# Designing a minibinder against a bacterial SRPBCC family protein

Target sequence: MSAYAFVTRWRIRAPIDAVWAAVFHAERWPEWWPGLQRVEELAAGDGRYLGCGRRFVWKGALPYTLTVEMTTTRVEPPTLLESAATGELVGRGVWRLAPVEGGTSVRYDWNVSPAKRWMRRLDLVARPVFRWNHDVVMRRGERGLKRLLETAASMNRRDDALEKRLWPDAGGEDTQHQGGQHDLGQAAHRDR

Starting binder: MSLSDFPDETDDDFIRMFEELRRLKAEGRLTPSRVRRIVRRFLRKHPEMEPLVEVFVRAVLRLN

The predicted pose of the binder on its target:
């Protein structure tokens, strides 16, 4: 029997509410997470996505896509998002966010077992390959999220766009400074 | 193409191929010519699997 238990840690130079908004709205991940080919809604959740089921089609380092279906099982804004995984991988993923000096600490726990028999039988070979693939996916996510949230131009766009998408009728006013013109090369990493 | 698109028969053949490769490596008898022969036999039956086989064969060769 095999189980994959992978832990990833990011440090994002952005306020926790901005990081939470990006992580919480998984339907928007293809906008900033390279290698996520699509997200399809399978089931509507309640008003905070609890019980929401989505299918994610990932292209990582492997020559094939990995399809994972995720159902949101726990939401504690702005610090915890937990989902159950089914499909090609079965288990759970847990996002944990905490404020730190200068930004937000992000921890993702990925605890899954493969559904395919060959992956279970060939665990000594499959586990390092799928760890490598997972690390590629997560490094792309880190770069994409930094590109989304850490550049001056991105910070201005982030404040306006994310608040409107997340809380369209919350009544908050967008506050933006039109600061310096930053090199878009930093933003070309799918966000900073 | 998703990994779940492959039939169960392919899974059995894939397992058998890698068990043979692992056994030969553990016995100190794995050679490049044996790898090529074993992999070619699998790919004659399952040619669509070549990119995945390449990744996993390299993984077998790198484990100590």
């Amino acid at each position: 029997m095999s189980a994959y238990a992978f832990v990833t840690r990011w440090r994002i130079r952005a306020p926790i509410d901005a990081v939470w908004a990006a992580v919480f709205h998984a339907e928007r991940w293809p906008e900033w997470w390279p290698g996520l080919q699509r997200v399809e809604e399978l089931a509507a959740g309640d008003g905070r996505y609890l019980g929401c089921g989505r299918r994610f089609v990932w292209k990582g380092a492997l020559p094939y896509t990995l399809t994972v279906e995720m159902t949101t099982t726990r939401v504690e804004p702005p610090t915890l998002l937990e989902s159950a995984a089914t499909g090609e991988l079965v288990g759970r993923g847990v996002w944990r966010l905490a404020p730190v000096e200068g930004g937000t600490s992000v921890r993702y726990d990925w605890n899954v077992s493969p559904a395919k028999r060959w992956m279970r039988r060939l665990d000594l070979v499959a586990r390092p390959v799928f760890r490598w693939n997972h690390d590629v996916v997560m490094r792309r996510g880190e770069r994409g999220l930094k590109r989304l949230l850490e550049t001056a131009a991105s910070m201005n766009r982030r404040d306006d766009a994310l608040e409107k998408r997340l809380w369209p009728d919350a009544g908050g006013e967008d506050t933006q400074h039109q600061g310096g013109q930053h090199d878009l090369g930093q933003a070309a990493h799918r966000d900073r | 193409m998703s990994l779940s698109d492959f039939p169960d028969e392919t899974d059995d053949d894939f397992i058998r191929m890698f068990e043979e490769l692992r056994r030969l490596k553990a016995e100190g008898r794995l050679t490049p010519s044996r790898v090529r022969r074993i992999v070619r036999r699998f790919l004659r039956k399952h040619p669509e699997m070549e990119p995945l086989v390449e990744v996993f064969v390299r993984a077998v060769l790198r484990l100590n």

All structures and all effects of substitutions described here are inferred from computer predictions, not measured.

## The N-terminal loop and the helical face

Q: Does changing binder methionine 1 to serine and serine 4 to aspartate damage the interface?

A: Yes, predicted binding suffers, so the starting design remains the reference, the best design so far. There, Met1 lies against target Tyr64 and Ser4 hydrogen-bonds to target Glu88. The mutant cannot be placed reliably. Lost packing or repulsion from Glu88 could be responsible.

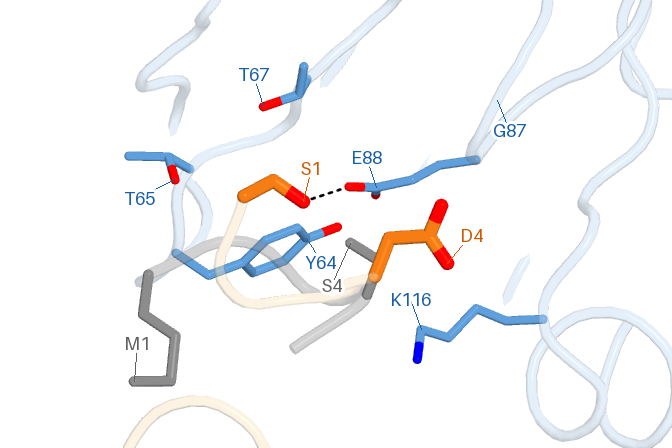
Methionine 1 to serine and serine 4 to aspartate, with old side chains gray, new ones orange and target residues, including Tyr64, Thr65 and Glu88, blue. The close-ups each come from a single predicted structure, whose polar contacts are dashed; the description keeps to bonds found in a majority of the models.

Q: What is the net effect of changing binder phenylalanine 56 to tyrosine?

A: A net loss in predicted binding. Phe56, on helix 3, nestles among target Trp118, Val125, Ala126, Val129 and Phe130. The mutant has no dependable bound model, but this greasy patch plausibly offers the added hydroxyl no partner.

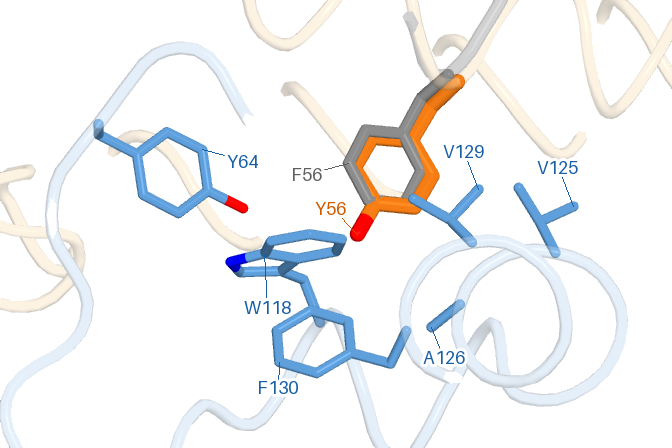
Phenylalanine 56 to tyrosine, near target Trp118, Val125, Val129 and Phe130.

Q: Is changing binder phenylalanine 6 to isoleucine and isoleucine 15 to tryptophan beneficial, detrimental or neutral?

A: Detrimental, by prediction. In the reference, loop residue Phe6 touches target Tyr64, while Ile15 on helix 1 meets target Arg117, Trp118 and Arg121. How the mutant sits is uncertain. Losing the loop's aromatic ring or crowding position 15 might explain the result.

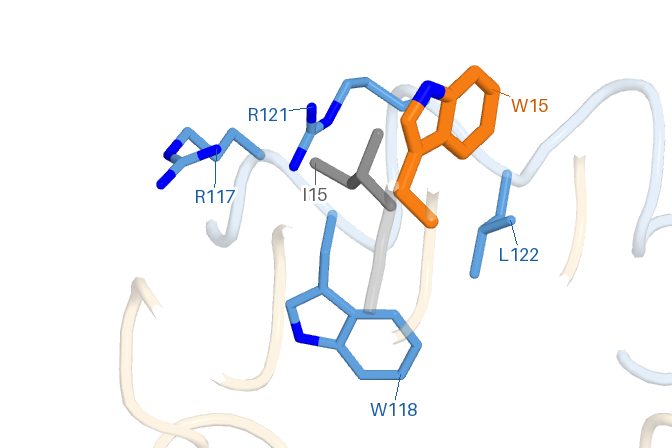
Isoleucine 15 to tryptophan, near target Arg117, Trp118 and Arg121.

Q: Does changing binder serine 4 to arginine and aspartate 8 to glutamine harm the interface?

A: No, binding is predicted to hold, and the reference stays. Arg4 packs against target Thr67 and forms a salt bridge with Glu88, but the target's nearby Arg55 may repel it enough to cancel any benefit. Position 8 only grazes target Arg117 either way.

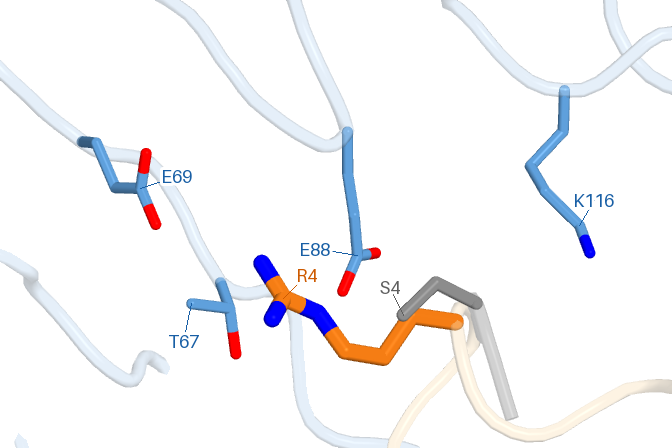
Serine 4 to arginine, near target Thr67, Glu69 and Glu88.

## Around target Val125

Q: What is the net effect of changing binder arginine 22 to alanine?

A: No net effect is predicted. Arg22, on helix 1, only brushes target Leu124, and alanine makes no lasting contact, so there seems little to lose. A new salt bridge from binder Asp8 to target Lys116 brings no evident advantage.

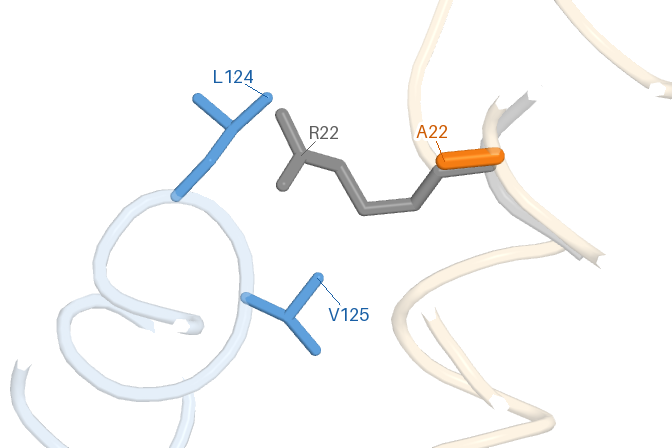
Arginine 22 to alanine, near target Leu124 and Val125.

Q: Which label fits binder alanine 59 to glutamate: beneficial, detrimental or neutral?

A: Neutral, in the prediction. Ala59, on helix 3, hardly reaches target Val125 and Val129, whereas glutamate lies against both and Pro128. The cost of putting a charge beside nonpolar residues may offset the extra packing.

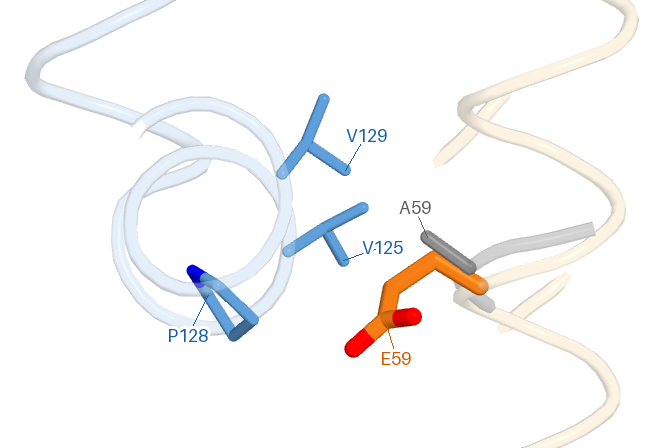
Alanine 59 to glutamate, near target Val125, Pro128 and Val129.

Q: Does changing binder arginine 22 to isoleucine damage the interface?

A: No, predicted binding improves greatly, and this mutant becomes the reference. Ile22 packs against target Val125, and binder Ala59 replaces Val60 as another partner of that valine. Since alanine at position 22 makes no difference, the gain probably comes from adding a hydrophobic side chain with enough reach, rather than from removing arginine.

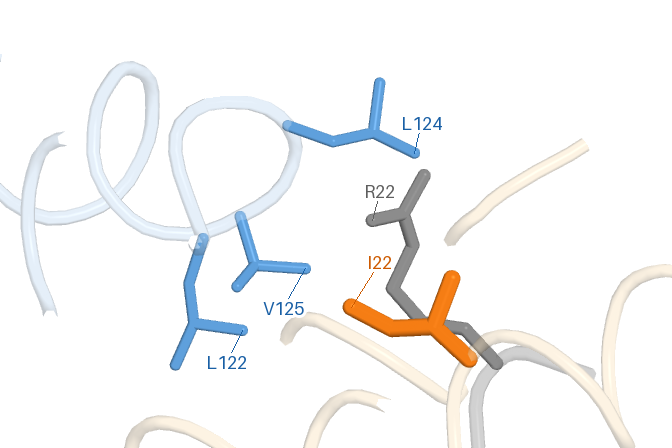
Arginine 22 to isoleucine, near target Leu122, Leu124 and Val125.

## The basic patch around target Trp118

Q: What is the net effect of changing binder aspartate 11 to glutamate?

A: A net gain in predicted binding, and the substitution joins the reference. Asp11, on helix 1, pairs with target Lys116 and touches Trp118. Glu11 pairs with target Arg117, packs against it and Trp118, and hydrogen-bonds to the Trp118 backbone. The extra methylene seems to carry the charge to a better spot. Binder Phe6 also shifts from target Tyr64 to Trp118.

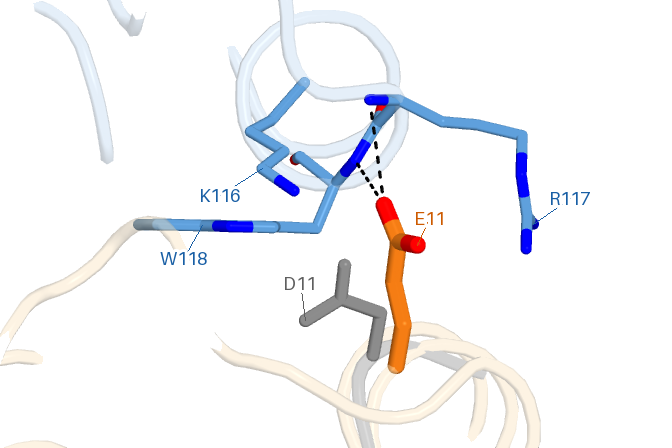
Aspartate 11 to glutamate, near target Lys116, Arg117 and Trp118.

Q: Is changing binder isoleucine 15 to glutamate beneficial, detrimental or neutral?

A: Detrimental to predicted binding. Glu15 forms salt bridges with target Arg117 and Arg121, but loses isoleucine's packing against Arg117, while binder Glu11 switches from that arginine to target Lys116. The acids may compete for Arg117, and nonpolar cover beside Trp118 may matter more than added charge pairs.

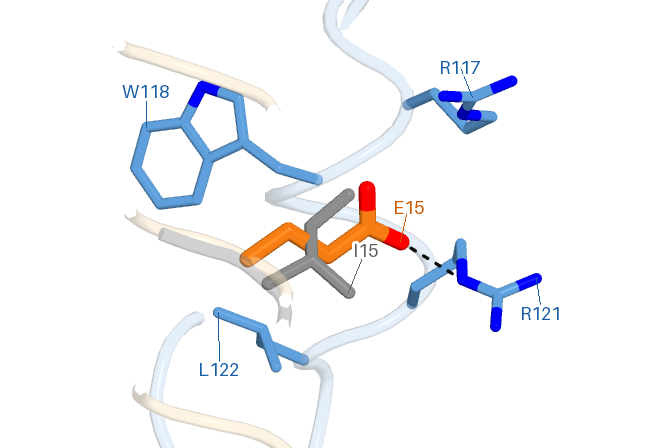
Isoleucine 15 to glutamate, near target Arg117, Trp118 and Arg121.

## The target strand and neighboring patches

Q: Does changing binder leucine 3 to alanine and isoleucine 22 to valine weaken the interface?

A: Yes, predicted binding suffers badly. Leu3 touches target Tyr64, Leu66 and Phe130; alanine keeps only Tyr64 of these, though it adds a backbone hydrogen bond to target Thr65. Val22 scarcely reaches target Val125. Both substitutions trim hydrophobic contact, and their shares of the loss cannot be separated.

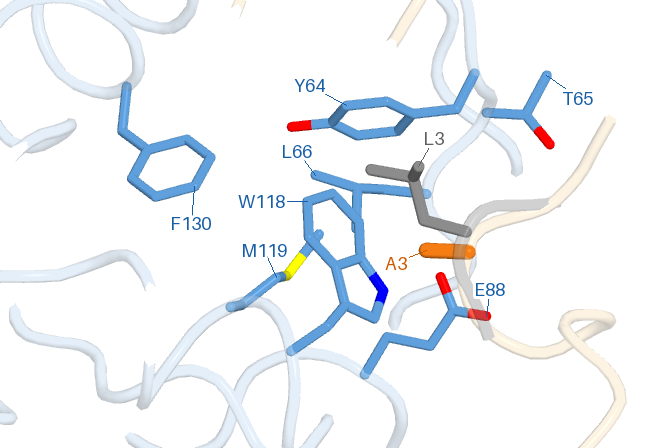
Leucine 3 to alanine, near target Tyr64, Thr65, Leu66 and Phe130.

Q: What is the net effect of changing binder serine 2 to aspartate and serine 4 to leucine?

A: A net gain in predicted binding, and both enter the reference. The serines' hydrogen bonds to target Glu88 disappear. Instead, Asp2 hydrogen-bonds to target Thr65 and Thr67 and touches Leu66, while Leu4 settles against target Leu66, Glu88, Leu89 and Met119. The bonding along the strand, the added nonpolar burial, or both could account for the gain.

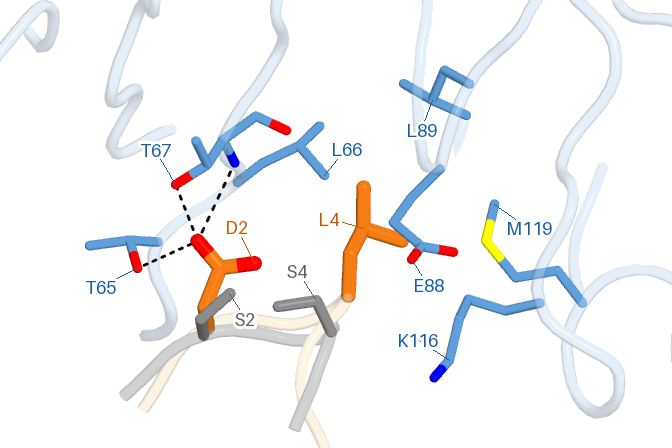
Serine 2 to aspartate and serine 4 to leucine, near target Thr65, Leu66, Thr67, Leu89 and Met119.

Q: Which label fits binder glutamate 11 to lysine: beneficial, detrimental or neutral?

A: Strongly detrimental, by prediction. In the current reference, Glu11 forms salt bridges with target Lys116 and Arg117 and hydrogen-bonds to the backbone of Arg117 and Trp118. No trustworthy complex emerges with lysine, which cannot accept such hydrogen bonds and is probably repelled by this positive patch.

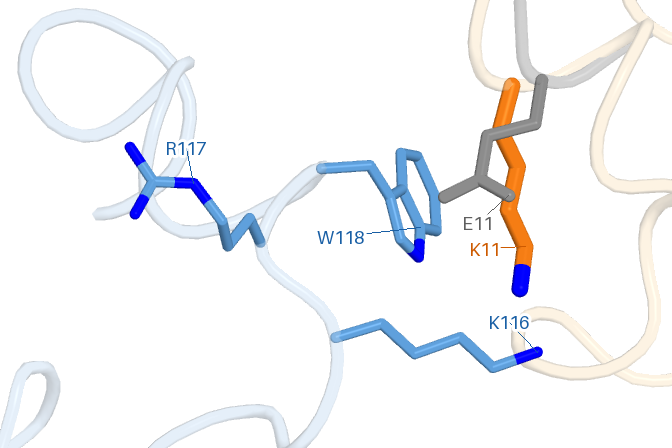
Glutamate 11 to lysine, near target Lys116, Arg117 and Trp118.

Q: Does changing binder aspartate 2 to leucine along with glutamate 11 to lysine damage the interface?

A: Yes, predicted binding falls sharply, and the mutant's placement is unresolved. Leucine cannot reproduce the side-chain hydrogen bonds from Asp2 to target Thr65 and Thr67. However, Lys11 causes a large loss alone, so the effect of Leu2 remains unknown.

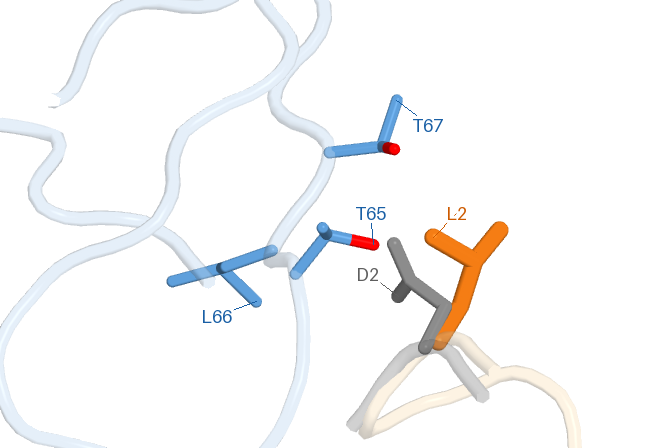
Aspartate 2 to leucine, near target Thr65, Leu66 and Thr67.

Q: What is the net effect of changing binder methionine 1 to proline and phenylalanine 18 to methionine?

A: Essentially none is predicted, so the reference stands. Pro1 preserves the packing against target Tyr64 and the backbone pairing with Thr65. Met18, on helix 1, touches target Leu122 as phenylalanine does. Both positions appear to accept another nonpolar shape.

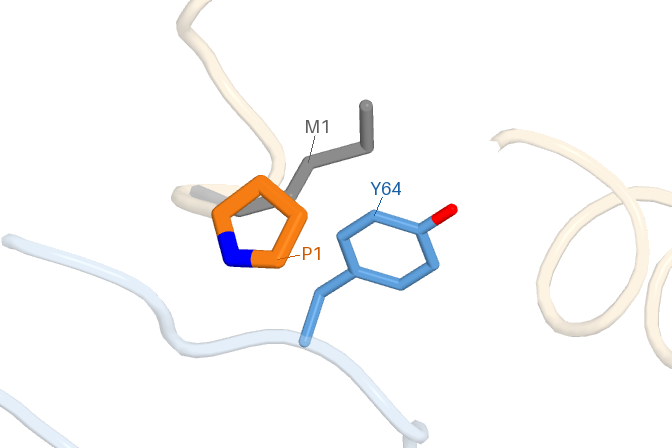
Methionine 1 to proline, near target Tyr64.

Q: Is changing binder leucine 3 to glutamine beneficial, detrimental or neutral?

A: Neutral for predicted binding, and it is not kept. Gln3 retains target Tyr64 but loses Phe130, and the loop's hydrogen bonds to target Thr65 vanish. Rearrangement may compensate: binder Leu4 now reaches target Trp118 and Phe130, and binder Asp5 pairs with target Lys116.

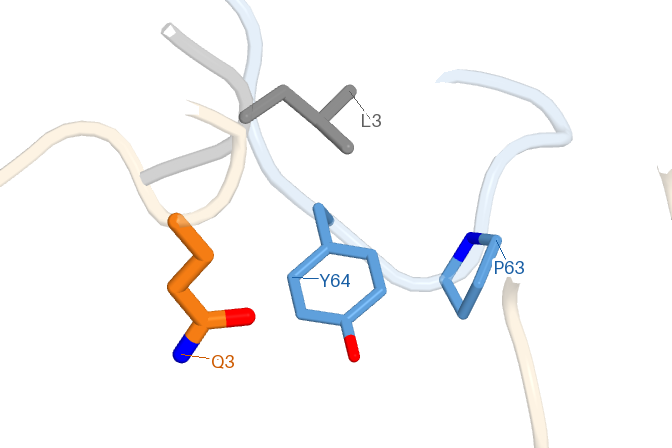
Leucine 3 to glutamine near target Pro63 and Tyr64, with the old binder overlaid on the new pose.

## The whole interface

The best design carries serine 2 to aspartate, serine 4 to leucine, aspartate 11 to glutamate and arginine 22 to isoleucine. Its interface is modelled confidently, and its predicted binding is far better than the starting binder's.

Final binder: MDLLDFPDETEDDFIRMFEELIRLKAEGRLTPSRVRRIVRRFLRKHPEMEPLVEVFVRAVLRLN

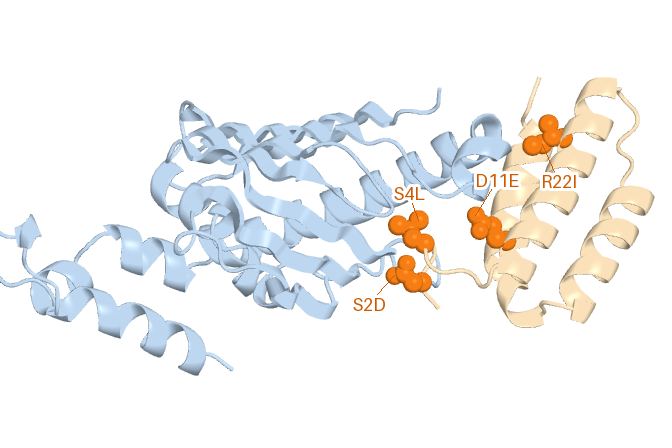
The final complex, with the target pale blue, the binder pale orange and the substituted side chains as orange spheres.

On binder helix 1, the predictions favor isoleucine at 22 to reach target Val125, and glutamate at 11 to engage target Lys116, Arg117 and the adjoining backbone. Between them, binder Phe14, Ile15 and a nonpolar residue at 18 cover target Trp118 and Leu122. On helix 3, they favor keeping Phe56 against the target's hydrophobic patch.

In the binder's N-terminal loop, they favor Asp2 and Leu4 together, supplying hydrogen bonds to target Thr65 and Thr67 and packing around Leu66, Leu89 and Met119. With that pair present, proline at 1 or glutamine at 3 appears tolerable.

The predictions argue against lysine at binder position 11, glutamate at 15 and tyrosine at 56. They also disfavor Ser1 with Asp4, Ile6 with Trp15, and Ala3 with Val22, each judged only as a pair. Extra salt bridges do not by themselves ensure better predicted binding.